Student: A phenylalanine in a loop marks this site on bacterial Immunity protein 70. How does our minibinder meet it?

Target: MAVGLKVKFNWYQIGESELLYSFFSTIAYNLENNIWGSKFPTIMIDLYQGKVDVDKLQFVEQELQTIRNELSLLPVNKLIWNIDDLSKMPPWGTNISKDIRNLSDYYVTSDGNNLLDVLFKAINKAKELKSYLEISSI

Starting binder: MLKFSSSMDEHRLYDEELGTEFVITAGNGPLIFDIDGERYVAEEVYEVDELVEMLRQIKSDGYLSEDAAEQIIDALNLDDEDAEAVRAILDE

The predicted pose of the binder on its target:
């Protein structure tokens, strides 16, 4: 299933839901000691459930800044494709671009953008428009 | 009520005043405007009010001039009443 971020009328493409779940899985496993939402509740609970209300946009941004910094310190082999089955691997296996050096660079949207950059762009638009941010498909 | 062909319609427009390219996708699904790398989506397009609200946001983002508005009116084949609703945005 293909998903994206929606802020009022703006749409920001992500791609397959499995890629997005891997992003959450990698955070939960590596940064939250496999205790989902324990360190980044606005990302891992509110956004994961599909909506970040206006009053939480500042918190989701702060959490995402920390996530980016911590992921940048982790090698790509710390990727978790699916936290519910650690044997699962991405469709491309371990064969990835040499330009991807750490986990902050690993997640790329279907239209070729860094997922973290796209998330920040959508959060900033939501703050500008004073609107909630949601995950949806079109 | 806006009516589109059951076939996919894609309209490519160029706003000479702002120097921006519009790609408008209209059909049985959502109305999609791709403008200079930004994507806008209106899911309930059978009402002109939804189009008008999306165009208000596009204007607020700096992407709507009279040139673009007239081309949008023509591309979407809006009747006189709906066209005037779109033109009214420019005076806000």
């Amino acid at each position: 299933m293909a998903v994206g971020l929606k802020v009022k009328f703006n749409w920001y493409q992500i791609g397959e839901s499995e890629l997005l779940y891997s992003f959450f899985s990698t955070i939960a496993y590596n940064l939250e000691n496999n205790i989902w939402g324990s360190k980044f509740p606005t990302i891992m609970i509110d956004l994961y459930q599909g909506k970040v209300d206006v009053d939480k946009l500042q918190f989701v941004e702060q959490e995402l800044q920390t996530i980016r910094n911590e992921l940048s310190l982790l090698p790509v082999n710390k990727l978790i494709w699916n936290i519910d089955d650690l044997s699962k691997m991405p469709p491309w296996g371990t064969n990835i671009s040499k330009d991807i050096r750490n986990l902050s660079d690993y997640y790329v949207t279907s239209d070729g953008n860094n997922l973290l950059d796209v998330l920040f762009k959508a959060i900033n638009k939501a703050k500008e428009l004073k609107s909630y941010l949601e995950i949806s498909s079109i | 009520m806006l009516k589109f062909s059951s076939s996919m319609d894609e309209h490519r427009l160029y706003d000479e005043e702002l120097g921006t390219e519009f790609v408008i996708t209209a059909g049985n699904g959502p109305l999609i405007f791709d403008i200079d790398g930004e994507r806008y989506v209106a899911e309930e397009v059978y009402e002109v009010d939804e189009l008008v609200e999306m165009l208000r946001q596009i204007k607020s983002d700096g992407y709507l001039s009279e040139d673009a508005a007239e081309q949008i009116i023509d591309a979407l084949n809006l009747d006189d009443e709906d066209a005037e609703a779109v033109r009214a945005i420019l005076d806000e």

Tutor: The structures and binding outcomes here are all computed, and none has been measured. That residue is the target's Phe9, surrounded by the binder's Tyr40 and Ala42 from strand 4 and Glu50, Glu53, Met54 and Gln57 from helix 1. Tyr40 and Gln57 also meet target Asn10.

The binder's Arg39 and Val41 form backbone hydrogen bonds with target Trp11 and Phe9, respectively. Both lie against that tryptophan, and Val41 also reaches target Ile138. The binder's Glu38, Glu43 and Asp61 form salt bridges with target Lys121, Lys6 and Lys125, in that order.

Student: Each step changes the best binder so far, the incumbent. What about isoleucine in place of Glu38, glutamate in place of Ala42 and Gln57, and proline in place of Glu43?

Tutor: Predicted affinity decreases sharply, and no reliable pose emerges. Two salt-bridging acids are gone and proline may distort the strand, but the effects cannot be separated.

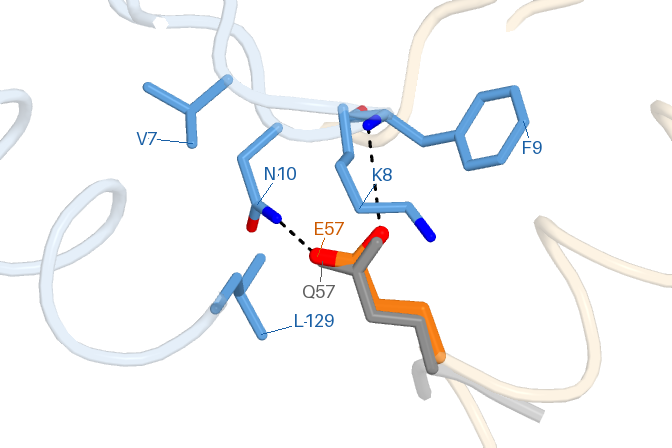
Glutamate in place of Gln57 near target Phe9 and Asn10, with the old side chain gray, the new orange and the target blue. The close-ups each come from a single predicted structure, whose polar contacts are dashed; the text goes by what most predictions agree on, which may be fewer bonds.

Student: And valine in place of Glu38, leucine of Tyr40, aspartate of Val41 and tyrosine of Met54?

Tutor: This is predicted to bind far worse, with its placement uncertain. Val41 lay against target Trp11 and Ile138, hydrophobic neighbors that probably suit a charge poorly.

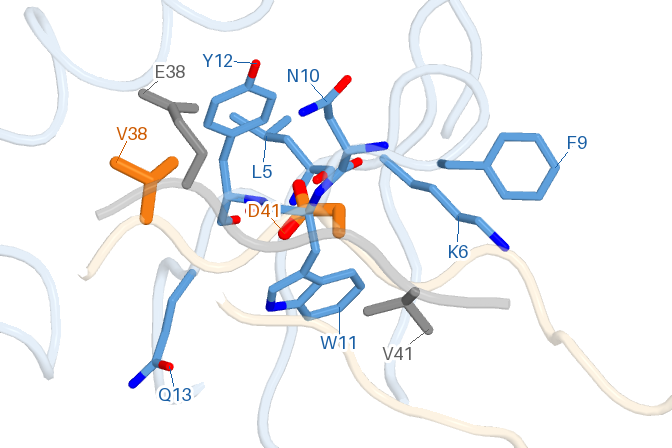
Aspartate in place of Val41 and valine of Glu38, on the earlier pose near target Phe9 and Trp11.

Student: Tryptophan in place of Glu38, threonine of Arg39, phenylalanine of Val41 and glutamate of Asp61?

Tutor: The modelled interaction gets much weaker. The new contacts are unresolved, though phenylalanine may be too bulky where valine fitted against target Trp11.

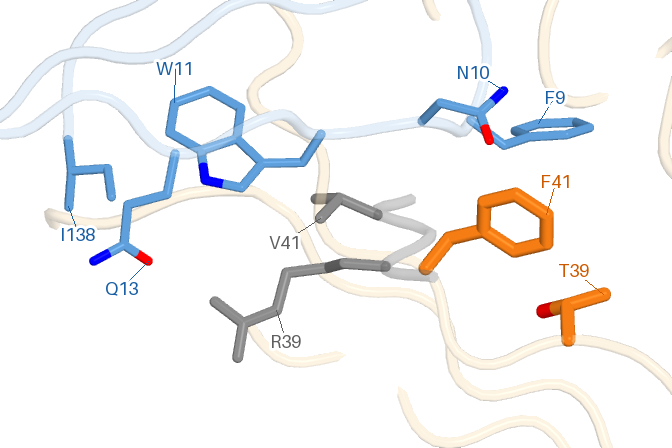
Phenylalanine in place of Val41 and threonine of Arg39, near target Trp11 and Ile138.

Student: How about asparagine in place of Val41, aspartate of Glu50 and Glu53, and glutamate of Met54?

Tutor: The set is predicted to be strongly deleterious, leaving no dependable pose. Polar groups replace greasy ones beside target Phe9 and Trp11, plausibly making those rings harder to bury.

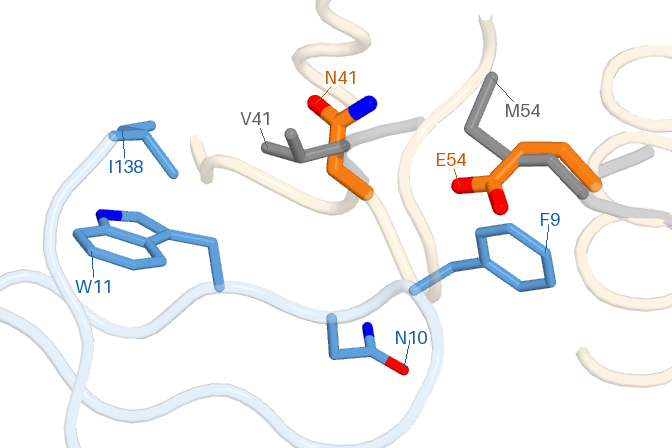
Asparagine in place of Val41 and glutamate of Met54, on the earlier pose near target Phe9 and Trp11.

Student: Lysine in place of the binder's Asp9, leucine of Pro30, phenylalanine of Tyr63 and serine of Asp79?

Tutor: Predicted affinity increases, and all four changes enter the incumbent. None of these strand and loop positions steadily touches the target before or after, so contacts don't explain the gain. Removing proline might steady strand 3.

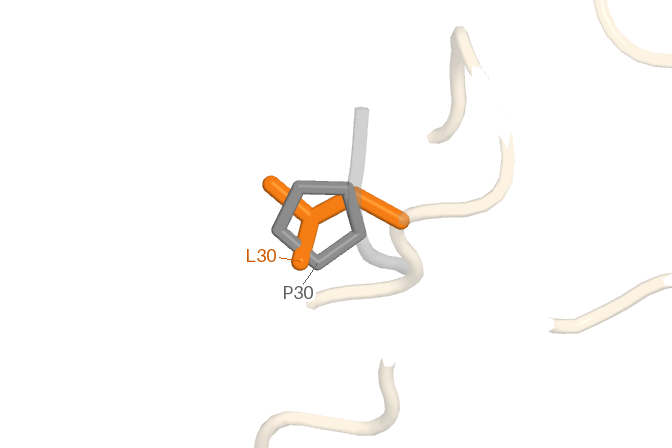
Leucine in place of Pro30, with no target residue near enough to draw.

Student: What follows from isoleucine in place of Arg39, glutamate of Tyr40, glutamine of Glu43 and tyrosine of Met54?

Tutor: It is predicted to bind far worse than the new incumbent and cannot be placed reliably. Losing the ring against target Phe9 and the charge facing target Lys6 could both matter.

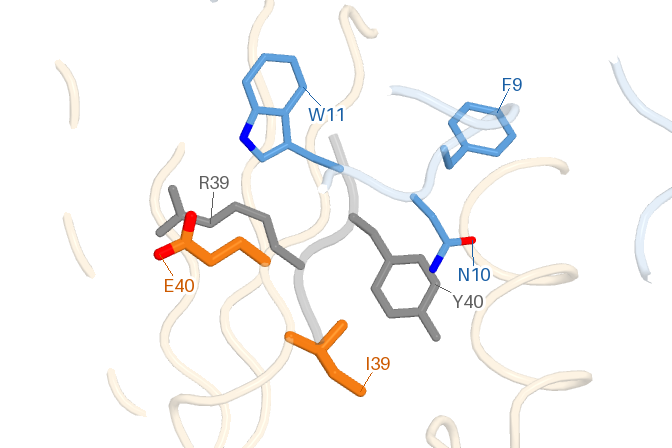
Glutamate in place of Tyr40 and isoleucine of Arg39, on the earlier pose near target Phe9 and Trp11.

Student: Leucine in place of Glu38, isoleucine of Ala42, arginine of Glu53 and tyrosine of Met54?

Tutor: Predicted affinity decreases greatly, with no clear pose. Larger side chains may crowd target Phe9, while leucine cannot keep the salt bridge to target Lys121.

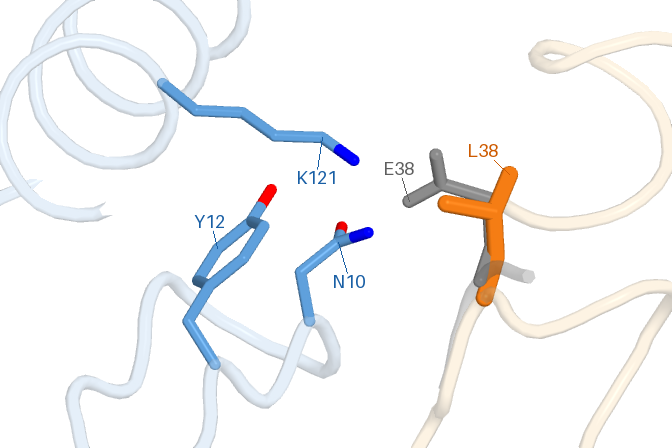
Leucine in place of Glu38, on the earlier pose near target Tyr12 and Lys121.

Student: Suppose we have glycine in place of Glu38, isoleucine of Tyr40, tyrosine of Met54 and leucine of Gln57.

Tutor: The modelled interaction gets far weaker, and its geometry is uncertain. Leucine cannot make glutamine's hydrogen bond to target Asn10, and flexible glycine may loosen strand 4.

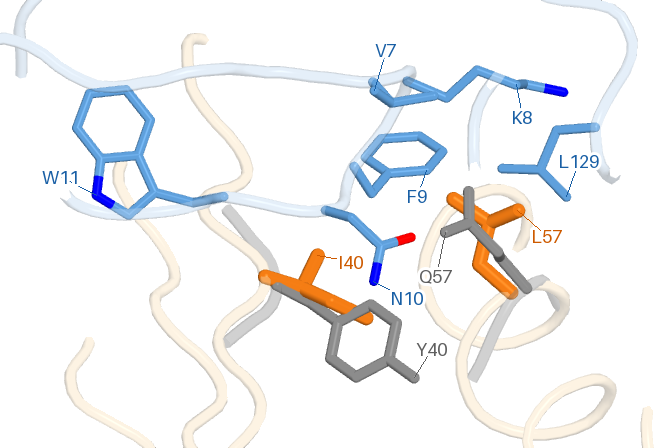
Leucine in place of Gln57 and isoleucine of Tyr40, on the earlier pose near target Phe9 and Asn10.

Student: Aspartate in place of the binder's Ser6, leucine of Val41, proline of Glu43 and threonine of Glu47?

Tutor: That is predicted to bind worse. Leu41 keeps the backbone bond and the contact with target Trp11 but misses target Ile138. Pro43 gives up the bridge to target Lys6, and Ala42 leaves target Phe9, suggesting a disturbed strand. Neither loop position, 6 or 47, makes steady contact before or after.

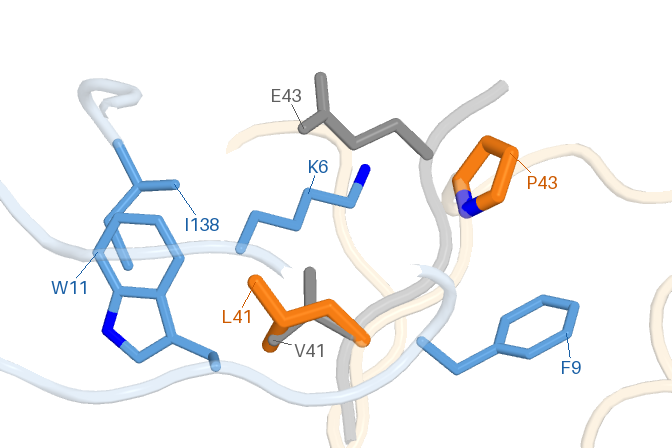
Leucine in place of Val41 and proline of Glu43, near target Lys6, Trp11 and Ile138.

Student: And lysine in place of Ala42 and Glu43, aspartate of Glu53 and glutamate of Asp61?

Tutor: Predicted affinity decreases steeply, without a trustworthy pose. Position 43 paired with target Lys6, so reversing its charge probably turns attraction into repulsion.

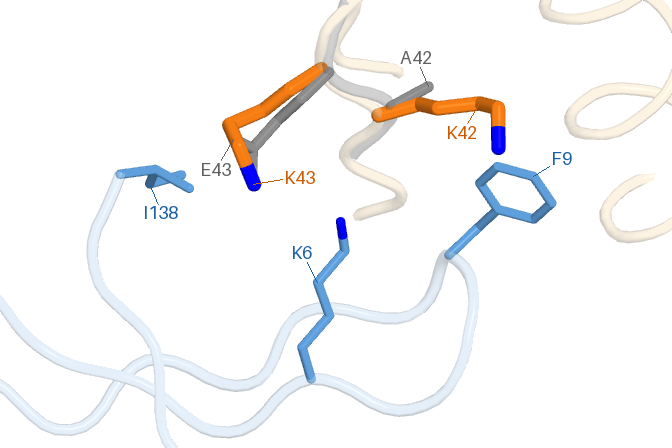
Lysine in place of Glu43 and Ala42, on the earlier pose near target Lys6 and Phe9.

Student: Tyrosine in place of Arg39, glutamate of Val41, leucine of Met54 and histidine of Asp61?

Tutor: Together they are predicted to be highly deleterious, and the pose is unresolved. An acid again replaces valine at a hydrophobic patch, and target Lys125 loses its acidic partner; either could contribute.

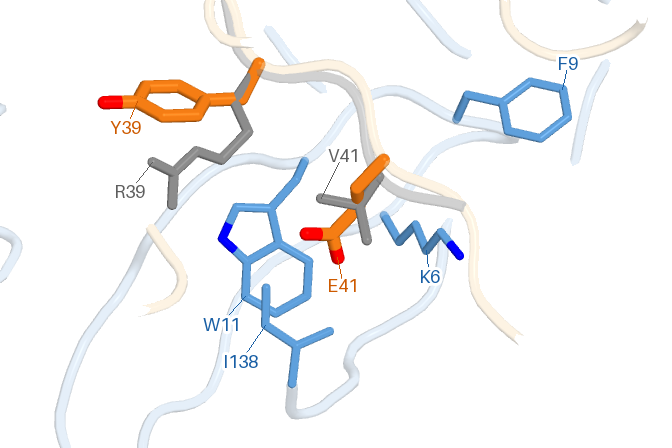
Glutamate in place of Val41 and tyrosine of Arg39, on the earlier pose near target Trp11 and Ile138.

Student: What about aspartate in place of Glu38, glutamine of Arg39, glutamate of Tyr40 and arginine of Glu53?

Tutor: The design is predicted to bind much worse, with no settled placement. Aspartate may be too short to reach target Lys121, and glutamate lacks the aromatic surface Tyr40 offered target Phe9.

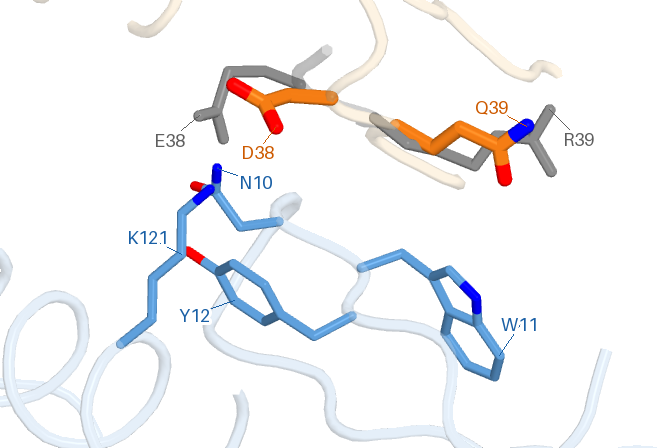
Glutamine in place of Arg39 and aspartate of Glu38, on the earlier pose near target Trp11 and Lys121.

Student: Glycine in place of Arg39, asparagine of Tyr40, glutamate of Ala42 and lysine of Glu43?

Tutor: The modelled interaction gets much weaker, and new contacts cannot be assigned. Glycine leaves no side chain to cover target Trp11, and such extensive rewriting may undermine the strand's backbone pairing.

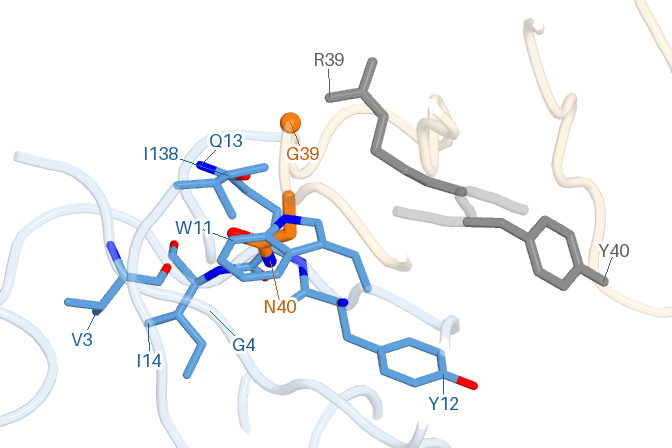
Glycine in place of Arg39 and asparagine of Tyr40, with target Trp11, Tyr12 and Gln13.

Student: Valine in place of Glu38, tyrosine of Arg39, leucine of Met54 and glutamine of Asp61?

Tutor: Predicted affinity decreases. Tyr39 preserves the backbone bond and packing with target Trp11, and Leu54 still meets target Phe9. But Val38 only grazes target Asn10, and Gln61 merely brushes target Asn10, Lys125 and Leu129. Their salt bridges vanish, as does Glu43's, which probably outweighs a new backbone hydrogen bond between Val41 and target Lys6.

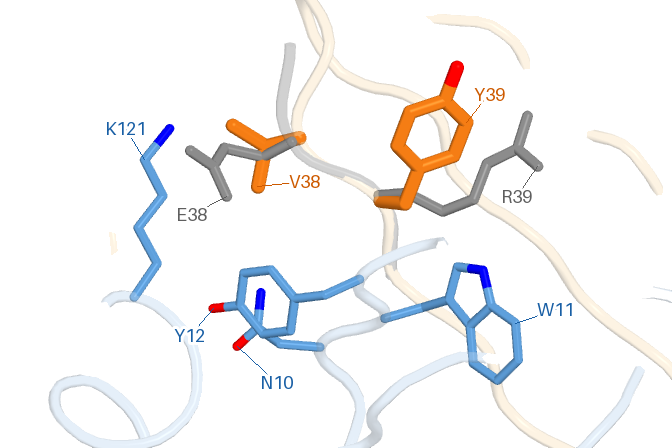
Tyrosine in place of Arg39 and valine of Glu38, near target Trp11 and Lys121.

Student: How about threonine in place of Tyr46, leucine of Glu50, aspartate of Glu81 and phenylalanine of Leu90?

Tutor: The modelled interaction gets stronger, and this becomes the incumbent. Glu50 touched target Phe9 at the start but had no steady contact in the outgoing incumbent; Leu50 now rests against the ring. A nonpolar neighbor plausibly buries it better. The other changes, in a loop and helix 3, make no steady contact but may share the credit.

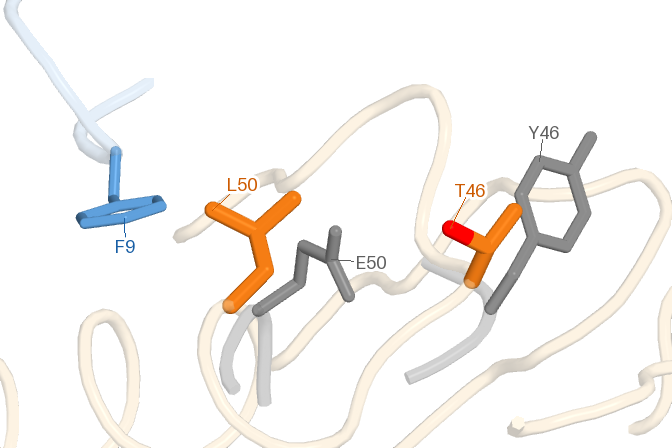
Leucine in place of Glu50 and threonine of Tyr46, with target Phe9.

Student: Glutamate in place of Tyr40 and Ala42, glutamine of Glu43 and methionine of Glu53?

Tutor: Predicted affinity decreases sharply, and the binder sits differently. Glu40 still meets target Phe9, with a salt bridge to target Lys8 and a backbone hydrogen bond to target Asn10. Met53 moves to target Trp11 and Ile138, while Glu42 and Gln43 trade their old contacts for glancing ones. The new arrangement apparently fails to repay those losses.

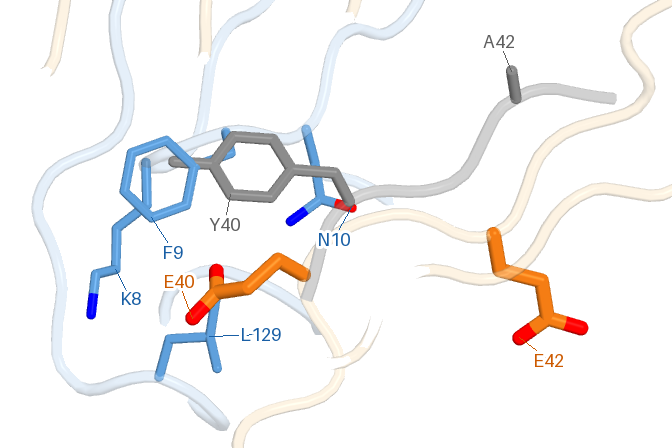
Glutamate in place of Tyr40 and Ala42 near target Lys8 and Phe9, with the old binder laid onto the new pose.

Student: Valine in place of Glu38, and tyrosine of Ala42, Glu43 and Glu53?

Tutor: This is predicted to be severely deleterious, with no convincing pose. The partners of target Lys121 and Lys6 are gone, and the added rings may overfill the space around target Phe9.

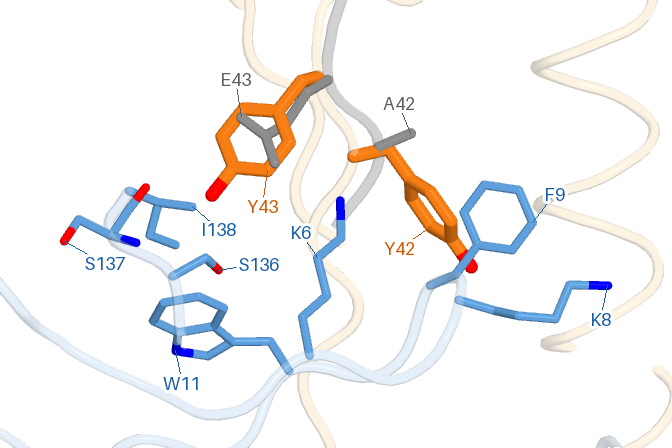
Tyrosine in place of Glu43 and Ala42, on the earlier pose near target Lys6 and Phe9.

Student: And aspartate in place of Glu38, isoleucine of Glu53, phenylalanine of Gln57 and glycine of Asp61?

Tutor: It is predicted to bind far worse, in an uncertain position. The helix loses the side chains that bonded to target Asn10 and Lys125, which may explain part of the drop.

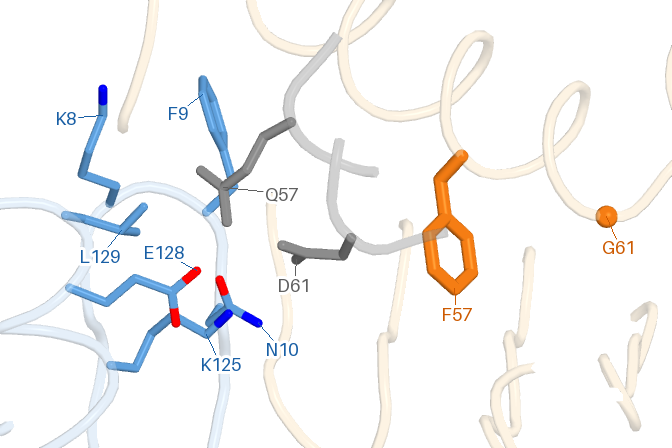
Phenylalanine in place of Gln57 and glycine of Asp61, on the earlier pose near target Asn10 and Lys125.

Student: Which design is best overall?

Tutor: The one carrying the changes from steps five and fifteen, which is predicted to bind far better than the start. Its confidently modelled interface retains the original contacts, with leucine now at position 50.

Final binder: MLKFSSSMKEHRLYDEELGTEFVITAGNGLLIFDIDGERYVAEEVTEVDLLVEMLRQIKSDGFLSEDAAEQIIDALNLSDDDAEAVRAIFDE

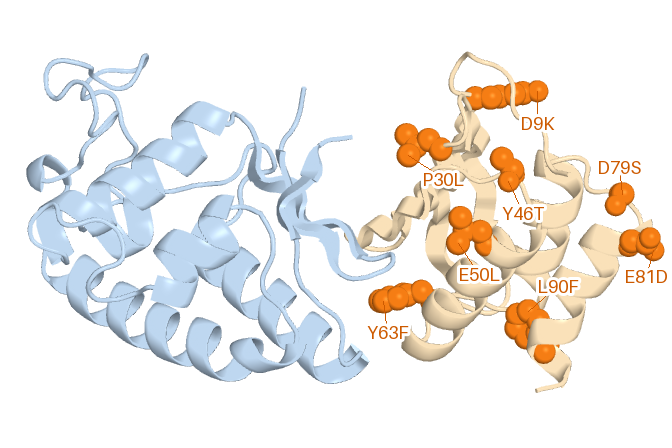
The final complex, with the target pale blue, the binder pale orange and side chains that differ from the start as orange spheres.

Student: So what does this target want from a binder?

Tutor: The predictions favor a strand that pairs its backbone with target Phe9 and Trp11 through binder positions 41 and 39. They favor compact, hydrophobic valine at 41 and a side chain at 39 that covers the tryptophan, as arginine does. Around target Phe9, they favor aromatic Tyr40, small Ala42 and nonpolar Leu50 and Met54, alongside Glu53, with Gln57 hydrogen bonding to target Asn10. Acids at 38, 43 and 61 answer the target's lysines.

They disfavor combinations that put polar groups at 41, remove the ring at 40, add bulk or charge at 42, or strip those acids. Because changes always come in groups, each of these preferences remains an inference.